Interviewer: What surface of the target does this nanobody cover?

Designer: The target is a BppU N-terminal domain-containing protein from a marine sediment metagenome. The binder lies along one strand, the loop that follows it, and a neighbouring patch of strands bearing aromatic side chains. All structures and outcomes here are computed, not measured.

Interviewer: The target sequence is: MTQVIFNKNDNLLEVVGLKNVVTDTFINTATVTATLVDSKDVNVVGESWPITLSYVAASDGLYQAILKDTMTLVSGGLYTAKIDADDGPNKRAHWEFPVRAETRLGS

The starting binder is: QVQLVESGGGLVQAGGSLRLSCAASGSSFIFGAMGWYRQAPGKQRELVAAIDVFELTKYADSVKGRFTLSRDNAKNTVYLQMNSLKPEDTAVYYCNVDIGRQYWGQGTQVTVSS

Folding the sequences together gives this model.
Amino acid sequence: MTQVIFNKNDNLLEVVGLKNVVTDTFINTATVTATLVDSKDVNVVGESWPITLSYVAASDGLYQAILKDTMTLVSGGLYTAKIDADDGPNKRAHWEFPVRAETRLGS
Amino acid sequence: QVQLVESGGGLVQAGGSLRLSCAASGSSFIFGAMGWYRQAPGKQRELVAAIDVFELTKYADSVKGRFTLSRDNAKNTVYLQMNSLKPEDTAVYYCNVDIGRQYWGQGTQVTVSS
């Protein structure tokens, strides 16, 4: 599934419910980072990558960052979000998924 | 809001195999624990298998060695490969996501004939 972000707008990026199923406990201590790249695997201009998703206090494994409106995005462009989570040895995960930039009407 | 869509249930002979799929949909990235529970008539819903973002898994003792859970984080989808099926595996199988609040699919029937 392709996620949509809006150019010339702050966008919320989040990882929800990071959890260890063996211990049945939410992970509130991970280092979570993200990098946004274009179709040529080049970092999007306008931000220092990777960005940190901060743990939301008193949540159940919720981590968030703002993709700032200062990024240079092309309307209709396809990008890849690269997410890394690290909670120590043998608790590292990496995801990549497509993101499409769009323009909001009335912006 | 999280919507869960299960597929892959059906009728199968004992000793056979089925593969269940569950896709989570919504506007946010869902990386919580995903898994499968099952409920036979007159019984409580029980955990079958769960998998976390690190792909660590937990299985009910009754299915270990026969069932394998995997996930595709890019698609927010989990797959349950069920081998060596037995009549006692007959139940409605429910997809589950736990992100501090639990979400459930509508269920898919698995029937194993002797």
């Amino acid at each position: 599934m392709t996620q949509v972000i809006f150019n010339k707008n702050d966008n919320l990026l989040e990882v929800v419910g990071l959890k260890n199923v063996v211990t049945d406990t939410f992970i509130n201590t991970a280092t979570v980072t993200a990098t946004l790249v274009d179709s040529k695997d080049v970092n999007v201009v306008g931000e220092s990558w990777p960005i940190t998703l901060s743990y939301v206090a008193a949540s159940d494994g919720l981590y968030q960052a703002i993709l700032k409106d200062t990024m240079t995005l092309v309307s209709g462009g396809l990008y890849t979000a690269k997410i890394d989570a690290d909670d120590g040895p043998n608790k590292r995960a990496h995801w990549e998924f497509p993101v499409r930039a769009e323009t909001r009407l009335g912006s | 809001q999280v919507q869960l869509v299960e597929s892959g249930g059906g009728l199968v002979q004992a000793g056979g195999s089925l593969r269940l799929s569950c896709a989570a949909s919504g506007s946010s990235f869902i990386f919580g624990a995903m898994g499968w529970y099952r409920q036979a008539p007159g019984k409580q819903r029980e955990l079958v298998a769960a998998i976390d973002v690190f792909e660590l898994t937990k299985y009910a003792d009754s299915v270990k060695g026969r069932f394998t859970l995997s996930r595709d984080n890019a698609k927010n989808t989990v797959y349950l490969q069920m081998n060596s099926l037995k009549p006692e595996d007959t139940a409605v199988y429910y997809c589950n996501v736990d992100i501090g609040r639990q979400y459930w699919g509508q269920g898919t029937q698995v029937t194993v004939s002797s």

Numbering runs sequentially along each chain, without an antibody scheme. The first mutant has glutamine in place of Phe29 and methionine in place of Phe31, in the binder's CDR1. Phe29 rests against target Gln3, Leu13 and Phe97; Phe31 meets target Val15 and Trp95 and pairs backbones with Val16. Does binding rise?

Designer: Yes, it is predicted to rise, so this becomes the parent, the design to build on and beat. Gln29 hydrogen-bonds to target Gln3 and still touches Phe97, while Met31 only grazes target Val16. The new polar contact may help, but neither replacement can be credited alone.

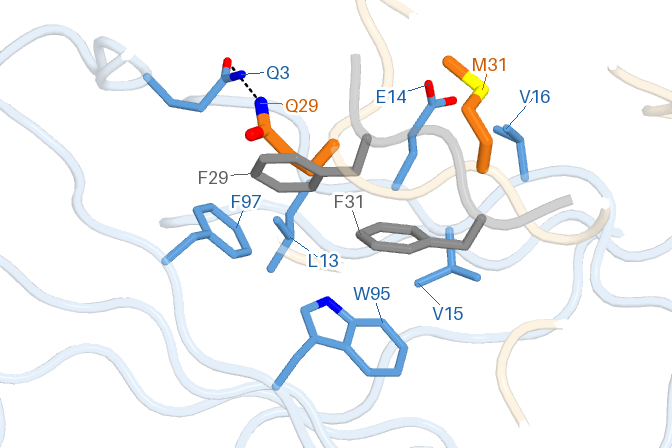
Glutamine in place of Phe29 and methionine in place of Phe31, old side chains gray and new orange, with target residues including Gln3, Val16 and Phe97 in blue. These views use one predicted model apiece and draw its polar contacts as dashes; some don't hold up in repeat predictions, and the text doesn't count them.

Interviewer: In CDR2, Asp52 touches target Val21 and hydrogen-bonds to its backbone. I need a binder at least as good as the parent. Does glutamate in place of Asp52 clear that bar?

Designer: No, its predicted binding falls short. Glutamate lies against target Lys19, Asn20 and Val21 but loses the hydrogen bond, probably because its extra carbon carries the carboxylate too far.

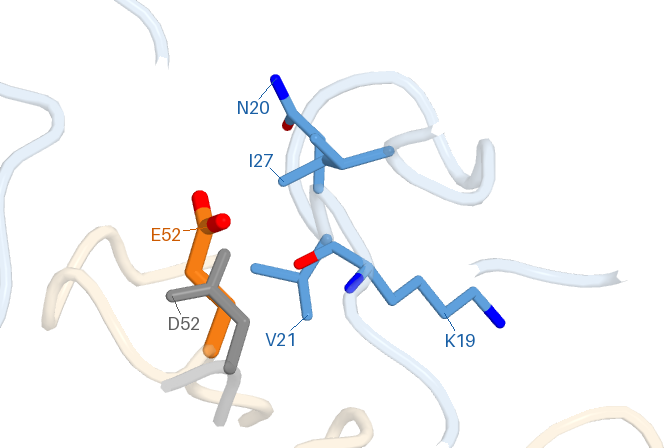
Glutamate in place of Asp52, with target Lys19, Asn20 and Val21.

Interviewer: Thr57 in CDR2 just brushes target Val21 and Val22. With valine in its place, do we lose affinity?

Designer: No, predicted affinity is about the same, and the parent stays. Valine only skims target Val21, so this position seems peripheral.

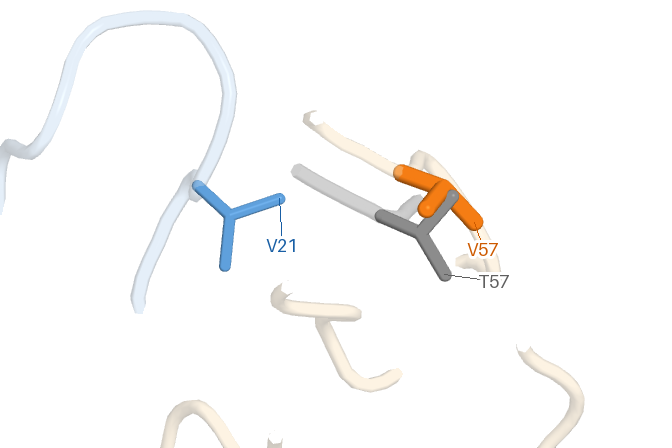
Valine in place of Thr57, with target Val21.

Interviewer: Take leucine in place of Ser27 and glycine in place of Asp98. Ser27 in CDR1 has no lasting contact; Asp98 in CDR3 forms a salt bridge with target Lys19, near the like-charged Asp24. Is that bad news?

Designer: Yes, predicted binding is far worse, and the binder cannot be placed reliably. Losing the salt bridge is a plausible cause, though the leucine may contribute.

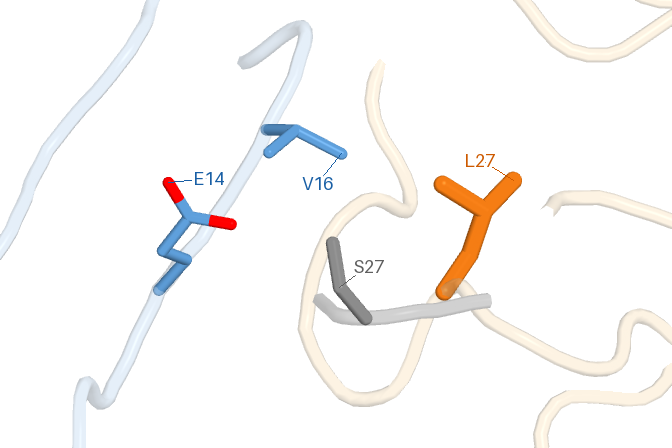
Leucine in place of Ser27, laid onto the parent's pose, with target Glu14 and Val16.

Interviewer: Phe54 in CDR2 nestles among target Leu18, Ile27, Ala85, Lys91, Arg92 and Ala93. Does binding rise with isoleucine in its place?

Designer: No, it is predicted to fall sharply, with no dependable arrangement of the complex. Isoleucine is hydrophobic too, but presumably cannot fill the space as a broad, flat ring does.

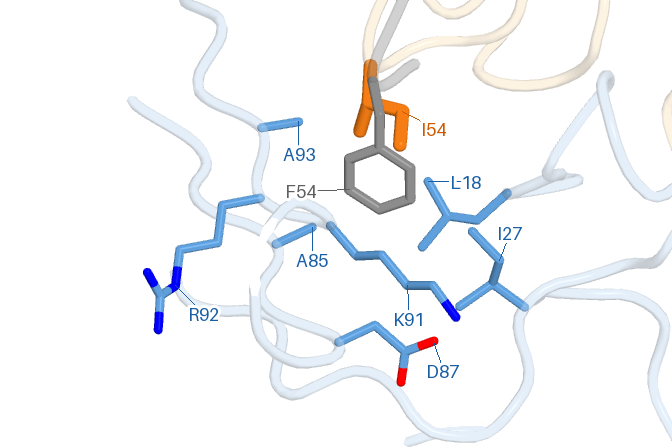
Isoleucine in place of Phe54, with target Ile27, Ala85, Lys91 and Ala93.

Interviewer: Ala33 in CDR1 touches target Lys19. Does isoleucine in place of Ala33 at least match the parent?

Designer: Yes, it surpasses it in the prediction and becomes the parent. Isoleucine reaches both Lys19 and Val21 of the target, and binder Gln29 and Asp98 gain packing. Binder Ala50 leaves target Val21, and binder Ser28 and Gly32 lose contacts with target Val16, but fuller hydrophobic coverage of the loop probably outweighs that.

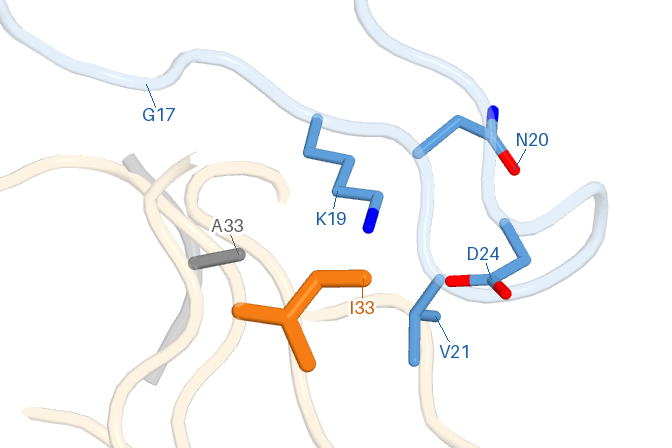
Isoleucine in place of Ala33, with target Lys19 and Val21.

Interviewer: In CDR3, Ile99 lies on target Val16 and Gly17, and Gly100 grazes target Phe26. With tyrosine in place of Ile99 and leucine in place of Gly100, do we lose affinity?

Designer: Yes, predicted affinity falls steeply. Both new side chains settle on target Val16, while binder Ser28 and Gln29 lose their hydrogen bonds to target Glu14. The added bulk may push CDR1 out of position.

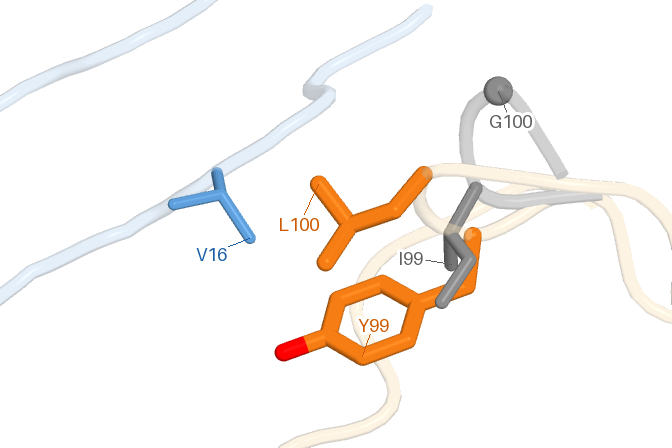
Tyrosine in place of Ile99 and leucine in place of Gly100, with target Val16 and the parent laid onto the new pose.

Interviewer: Is proline in place of Phe54, with arginine in place of Gly100, bad news? The ring sits by target Ile27 and Ala93, the glycine near target Phe26.

Designer: Yes, very bad news for predicted binding, and no trustworthy placement emerges. Removing the ring could explain it, as with isoleucine, so the arginine's effect is unknown.

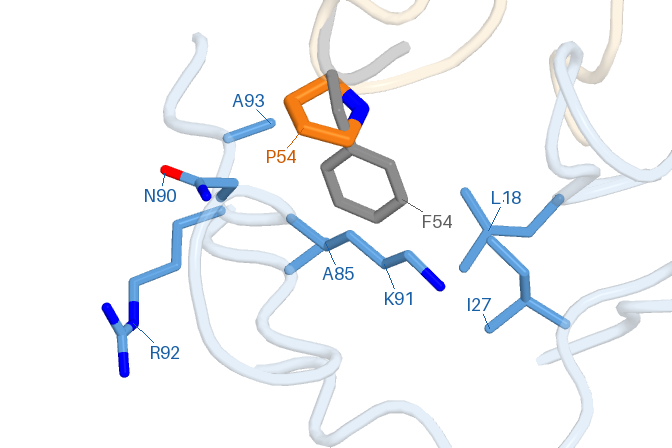
Proline in place of Phe54, laid onto the parent's pose, with target Ile27, Ala85 and Ala93.

Interviewer: Gly32 in CDR1 lightly touches target Val16 and Gly17. Does binding rise with serine in its place?

Designer: No, modelled binding falls. Serine presses against target Gly17, and the contacts show no clear penalty. The site may need glycine's small size or backbone freedom.

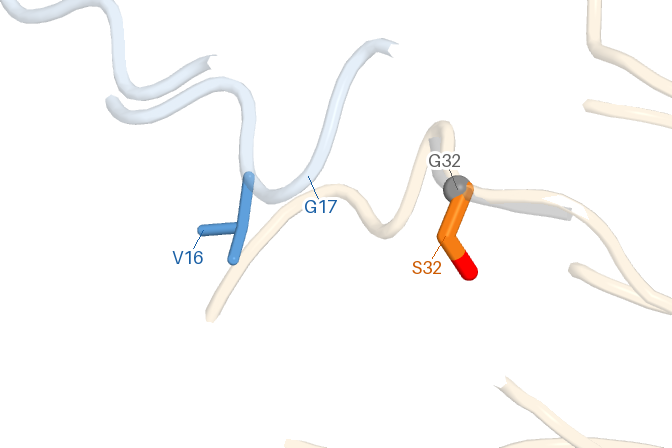
Serine in place of Gly32, with target Val16 and Gly17.

Interviewer: Met31 now lies against target Val15 and Trp95 and pairs backbones with Val16, while Gly100 skims target Phe26. Does tryptophan in place of Met31, with methionine in place of Gly100, clear the parent's bar?

Designer: No, it is predicted to fall far short. Tryptophan reaches target Ile83 but loses the backbone bond, and Met100 meets target Val16. The hydrogen bonds to target Glu14 vanish again, suggesting that bulk at either position disturbs the strand pairing.

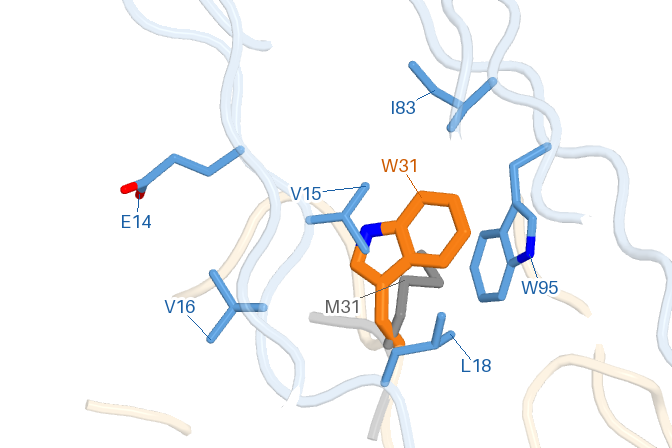
Tryptophan in place of Met31, with target Val15, Ile83 and Trp95.

Interviewer: Ile30 in CDR1 grazes target Val16, and Leu56 in CDR2 brushes the target around Val21 and Asn90. With tyrosine in place of Ile30 and phenylalanine in place of Leu56, do we lose affinity?

Designer: No, we gain predicted affinity, and this mutant becomes the parent. Tyr30 rests on target Val16 and Phe56 on target Asn90, while binder Phe54 adds target Asp87. The rings seem to firm up glancing contacts, though their separate shares are unknown.

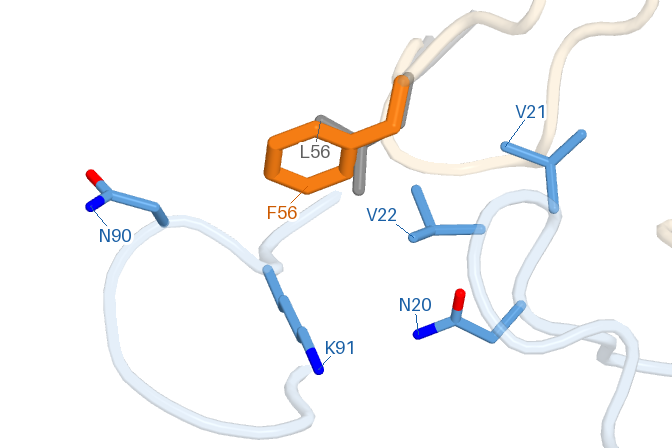
Phenylalanine in place of Leu56, with target Val21, Asn90 and Lys91.

Interviewer: Tyr30 covers target Val16, and Met31 touches target Val15, Leu18 and Trp95. Is isoleucine in place of Tyr30, with phenylalanine in place of Met31, bad news?

Designer: Yes, predicted binding weakens. Isoleucine hardly reaches target Val16, and phenylalanine keeps the backbone bond but misses target Leu18. Either loss could be responsible.

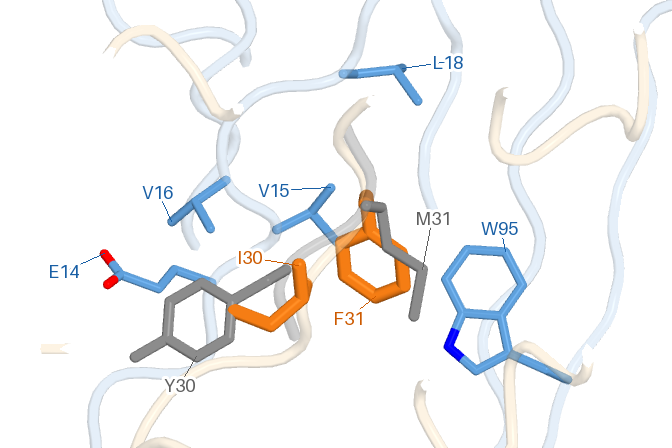
Isoleucine in place of Tyr30 and phenylalanine in place of Met31, with target Val16, Leu18 and Trp95.

Interviewer: Gly32 skims target Val16, Gly17 and Lys19, and Thr57 skims target Val21. Does binding rise with serine in place of Gly32 and tyrosine in place of Thr57?

Designer: No, computed binding falls. Serine finds no stable partner, tyrosine stays marginal, and binder Gln29 loses target Trp95 and Phe97. Serine is the likelier cause, since it also hurts alone.

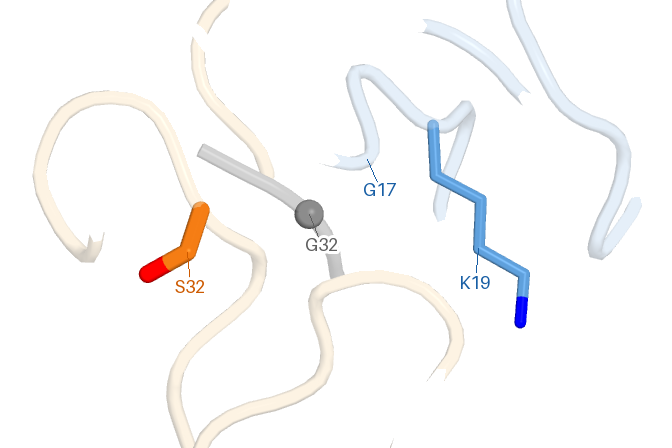
Serine in place of Gly32, with target Gly17 and Lys19.

Interviewer: At that same spot beside target Gly17, does arginine in place of Gly32 at least equal the parent?

Designer: No, its predicted binding falls far short. Arginine contacts target Gly17 and Leu18, but binder Ser28 loses target Glu14 and Gln29 leaves target Val15. A large side chain probably wedges CDR1 away.

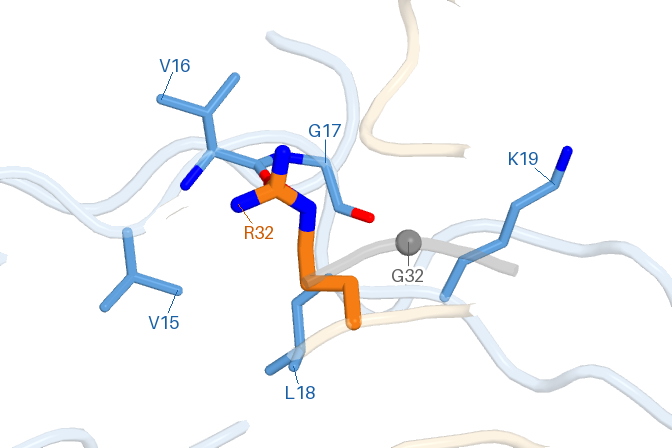
Arginine in place of Gly32, with target Gly17 and Leu18.

Interviewer: Met31 sits among target Val15, Leu18 and Trp95, and Asp98 pairs with target Lys19. With leucine in place of Met31 and glutamine in place of Asp98, do we lose affinity?

Designer: Yes, predicted affinity drops greatly. Leucine holds no lasting contact, and glutamine reduces the salt bridge to a hydrogen bond. Both may matter.

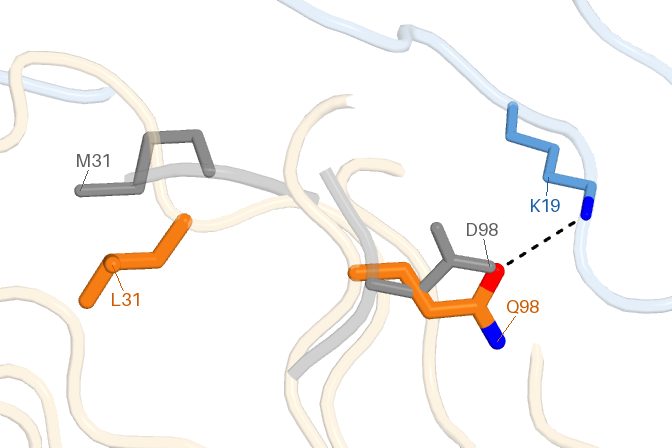
Leucine in place of Met31 and glutamine in place of Asp98, with target Lys19 and the parent laid onto the new pose.

Interviewer: In CDR1, Ser28 hydrogen-bonds to target Glu14, and Ile33 covers target Lys19 and Val21. Is phenylalanine in place of Ser28, with leucine in place of Ile33, bad news?

Designer: Yes, modelled binding is worse. Leucine keeps the same partners, but phenylalanine trades target Glu14 for Val16, and binder Gln29 loses its bond to target Trp95. The missing hydroxyl is a reasonable suspect, though it is not isolated.

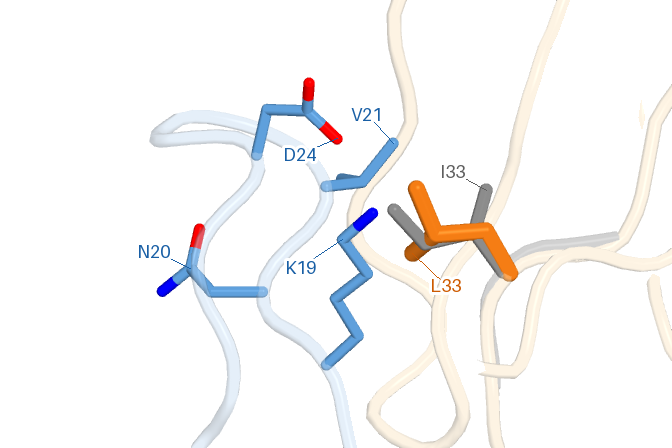
Leucine in place of Ile33, with target Lys19 and Val21.

Interviewer: Does binding rise with phenylalanine in place of Met31 and alanine in place of Ile33, whose target contacts include Leu18 and Val21 respectively?

Designer: No, it is predicted to fall a long way. Both contacts go, as does binder Ser28's bond to target Glu14, although binder Ala50 returns to target Val21. That fits isoleucine's earlier benefit, leaving phenylalanine's share uncertain.

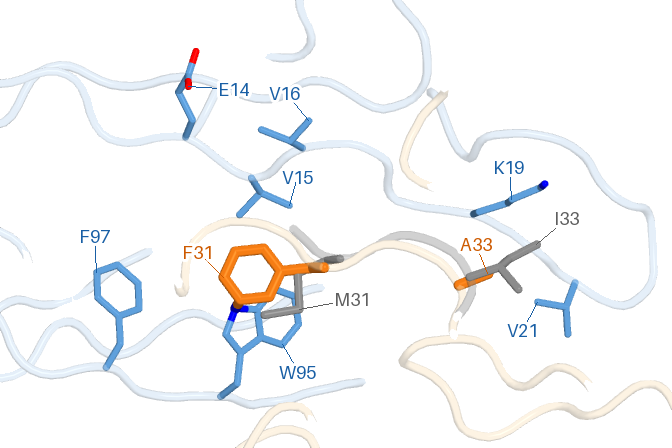
Phenylalanine in place of Met31 and alanine in place of Ile33, with target Val15, Lys19, Val21 and Trp95.

Interviewer: Ile99 rests on target Val16 and Gly17. Does valine in its place clear the parent's bar?

Designer: Yes, it roughly matches it in predicted binding, though the parent stays. Valine keeps both contacts, so isoleucine's extra carbon seems dispensable.

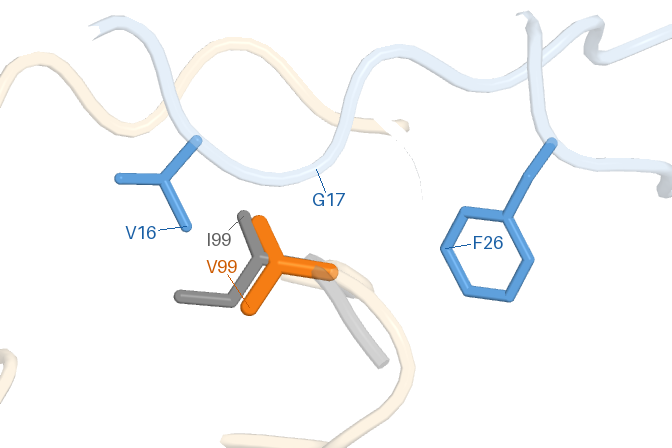
Valine in place of Ile99, with target Val16, Gly17 and Phe26.

Interviewer: Asp98 attracts target Lys19 but sits near the negative Asp24. With serine in place of Asp98, do we lose affinity?

Designer: Yes, predicted affinity falls sharply. Serine still hydrogen-bonds to target Lys19, so the charge pairing is apparently worth much more than relief from the nearby repulsion.

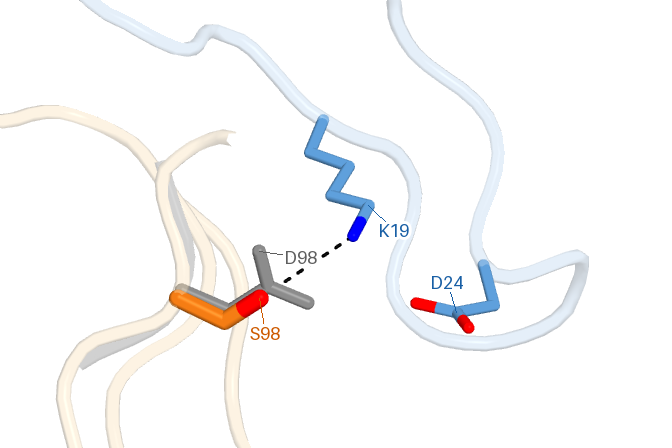
Serine in place of Asp98, with target Lys19 and Asp24.

Interviewer: Which design is best overall?

Designer: The one carrying Gln29, Tyr30, Met31, Ile33 and Phe56. It is predicted to bind far better than the start, with a confidently modelled interface.

Its sequence is: QVQLVESGGGLVQAGGSLRLSCAASGSSQYMGIMGWYRQAPGKQRELVAAIDVFEFTKYADSVKGRFTLSRDNAKNTVYLQMNSLKPEDTAVYYCNVDIGRQYWGQGTQVTVSS

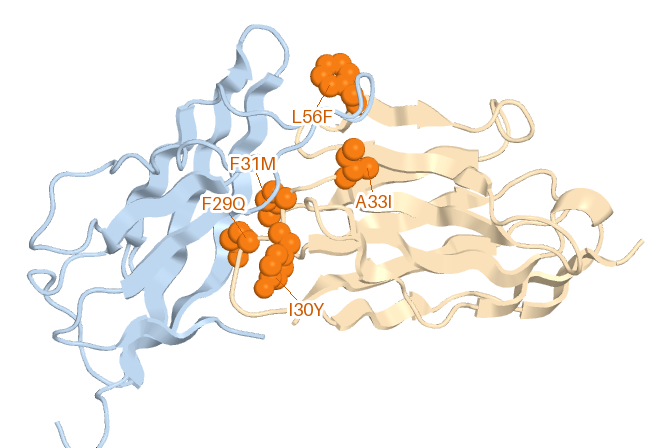
The final complex, target pale blue and binder pale orange, with side chains that differ from the start as orange spheres.

Interviewer: What does this target want from a binder?

Designer: The predictions favor a CDR1 that pairs backbones with target Glu14 and Val16 through Gln29 and Met31, with a small hydrogen-bonding residue at binder position 28 and glycine at 32. Against the target's loop, they favor branched, hydrophobic Ile33, short Asp52 for the backbone of target Val21, and negative Asp98 for target Lys19. They also favor aromatic Phe54 between target Ile27 and Ala93, and rings at binder positions 30 and 56, taken as a pair.

Valine is tolerated at binder positions 57 and 99. The things to avoid are removing the ring at 54, neutralizing 98 and adding a side chain at 32. Bulk at 99 and 100 also looks unfavorable, though that evidence comes only from paired replacements.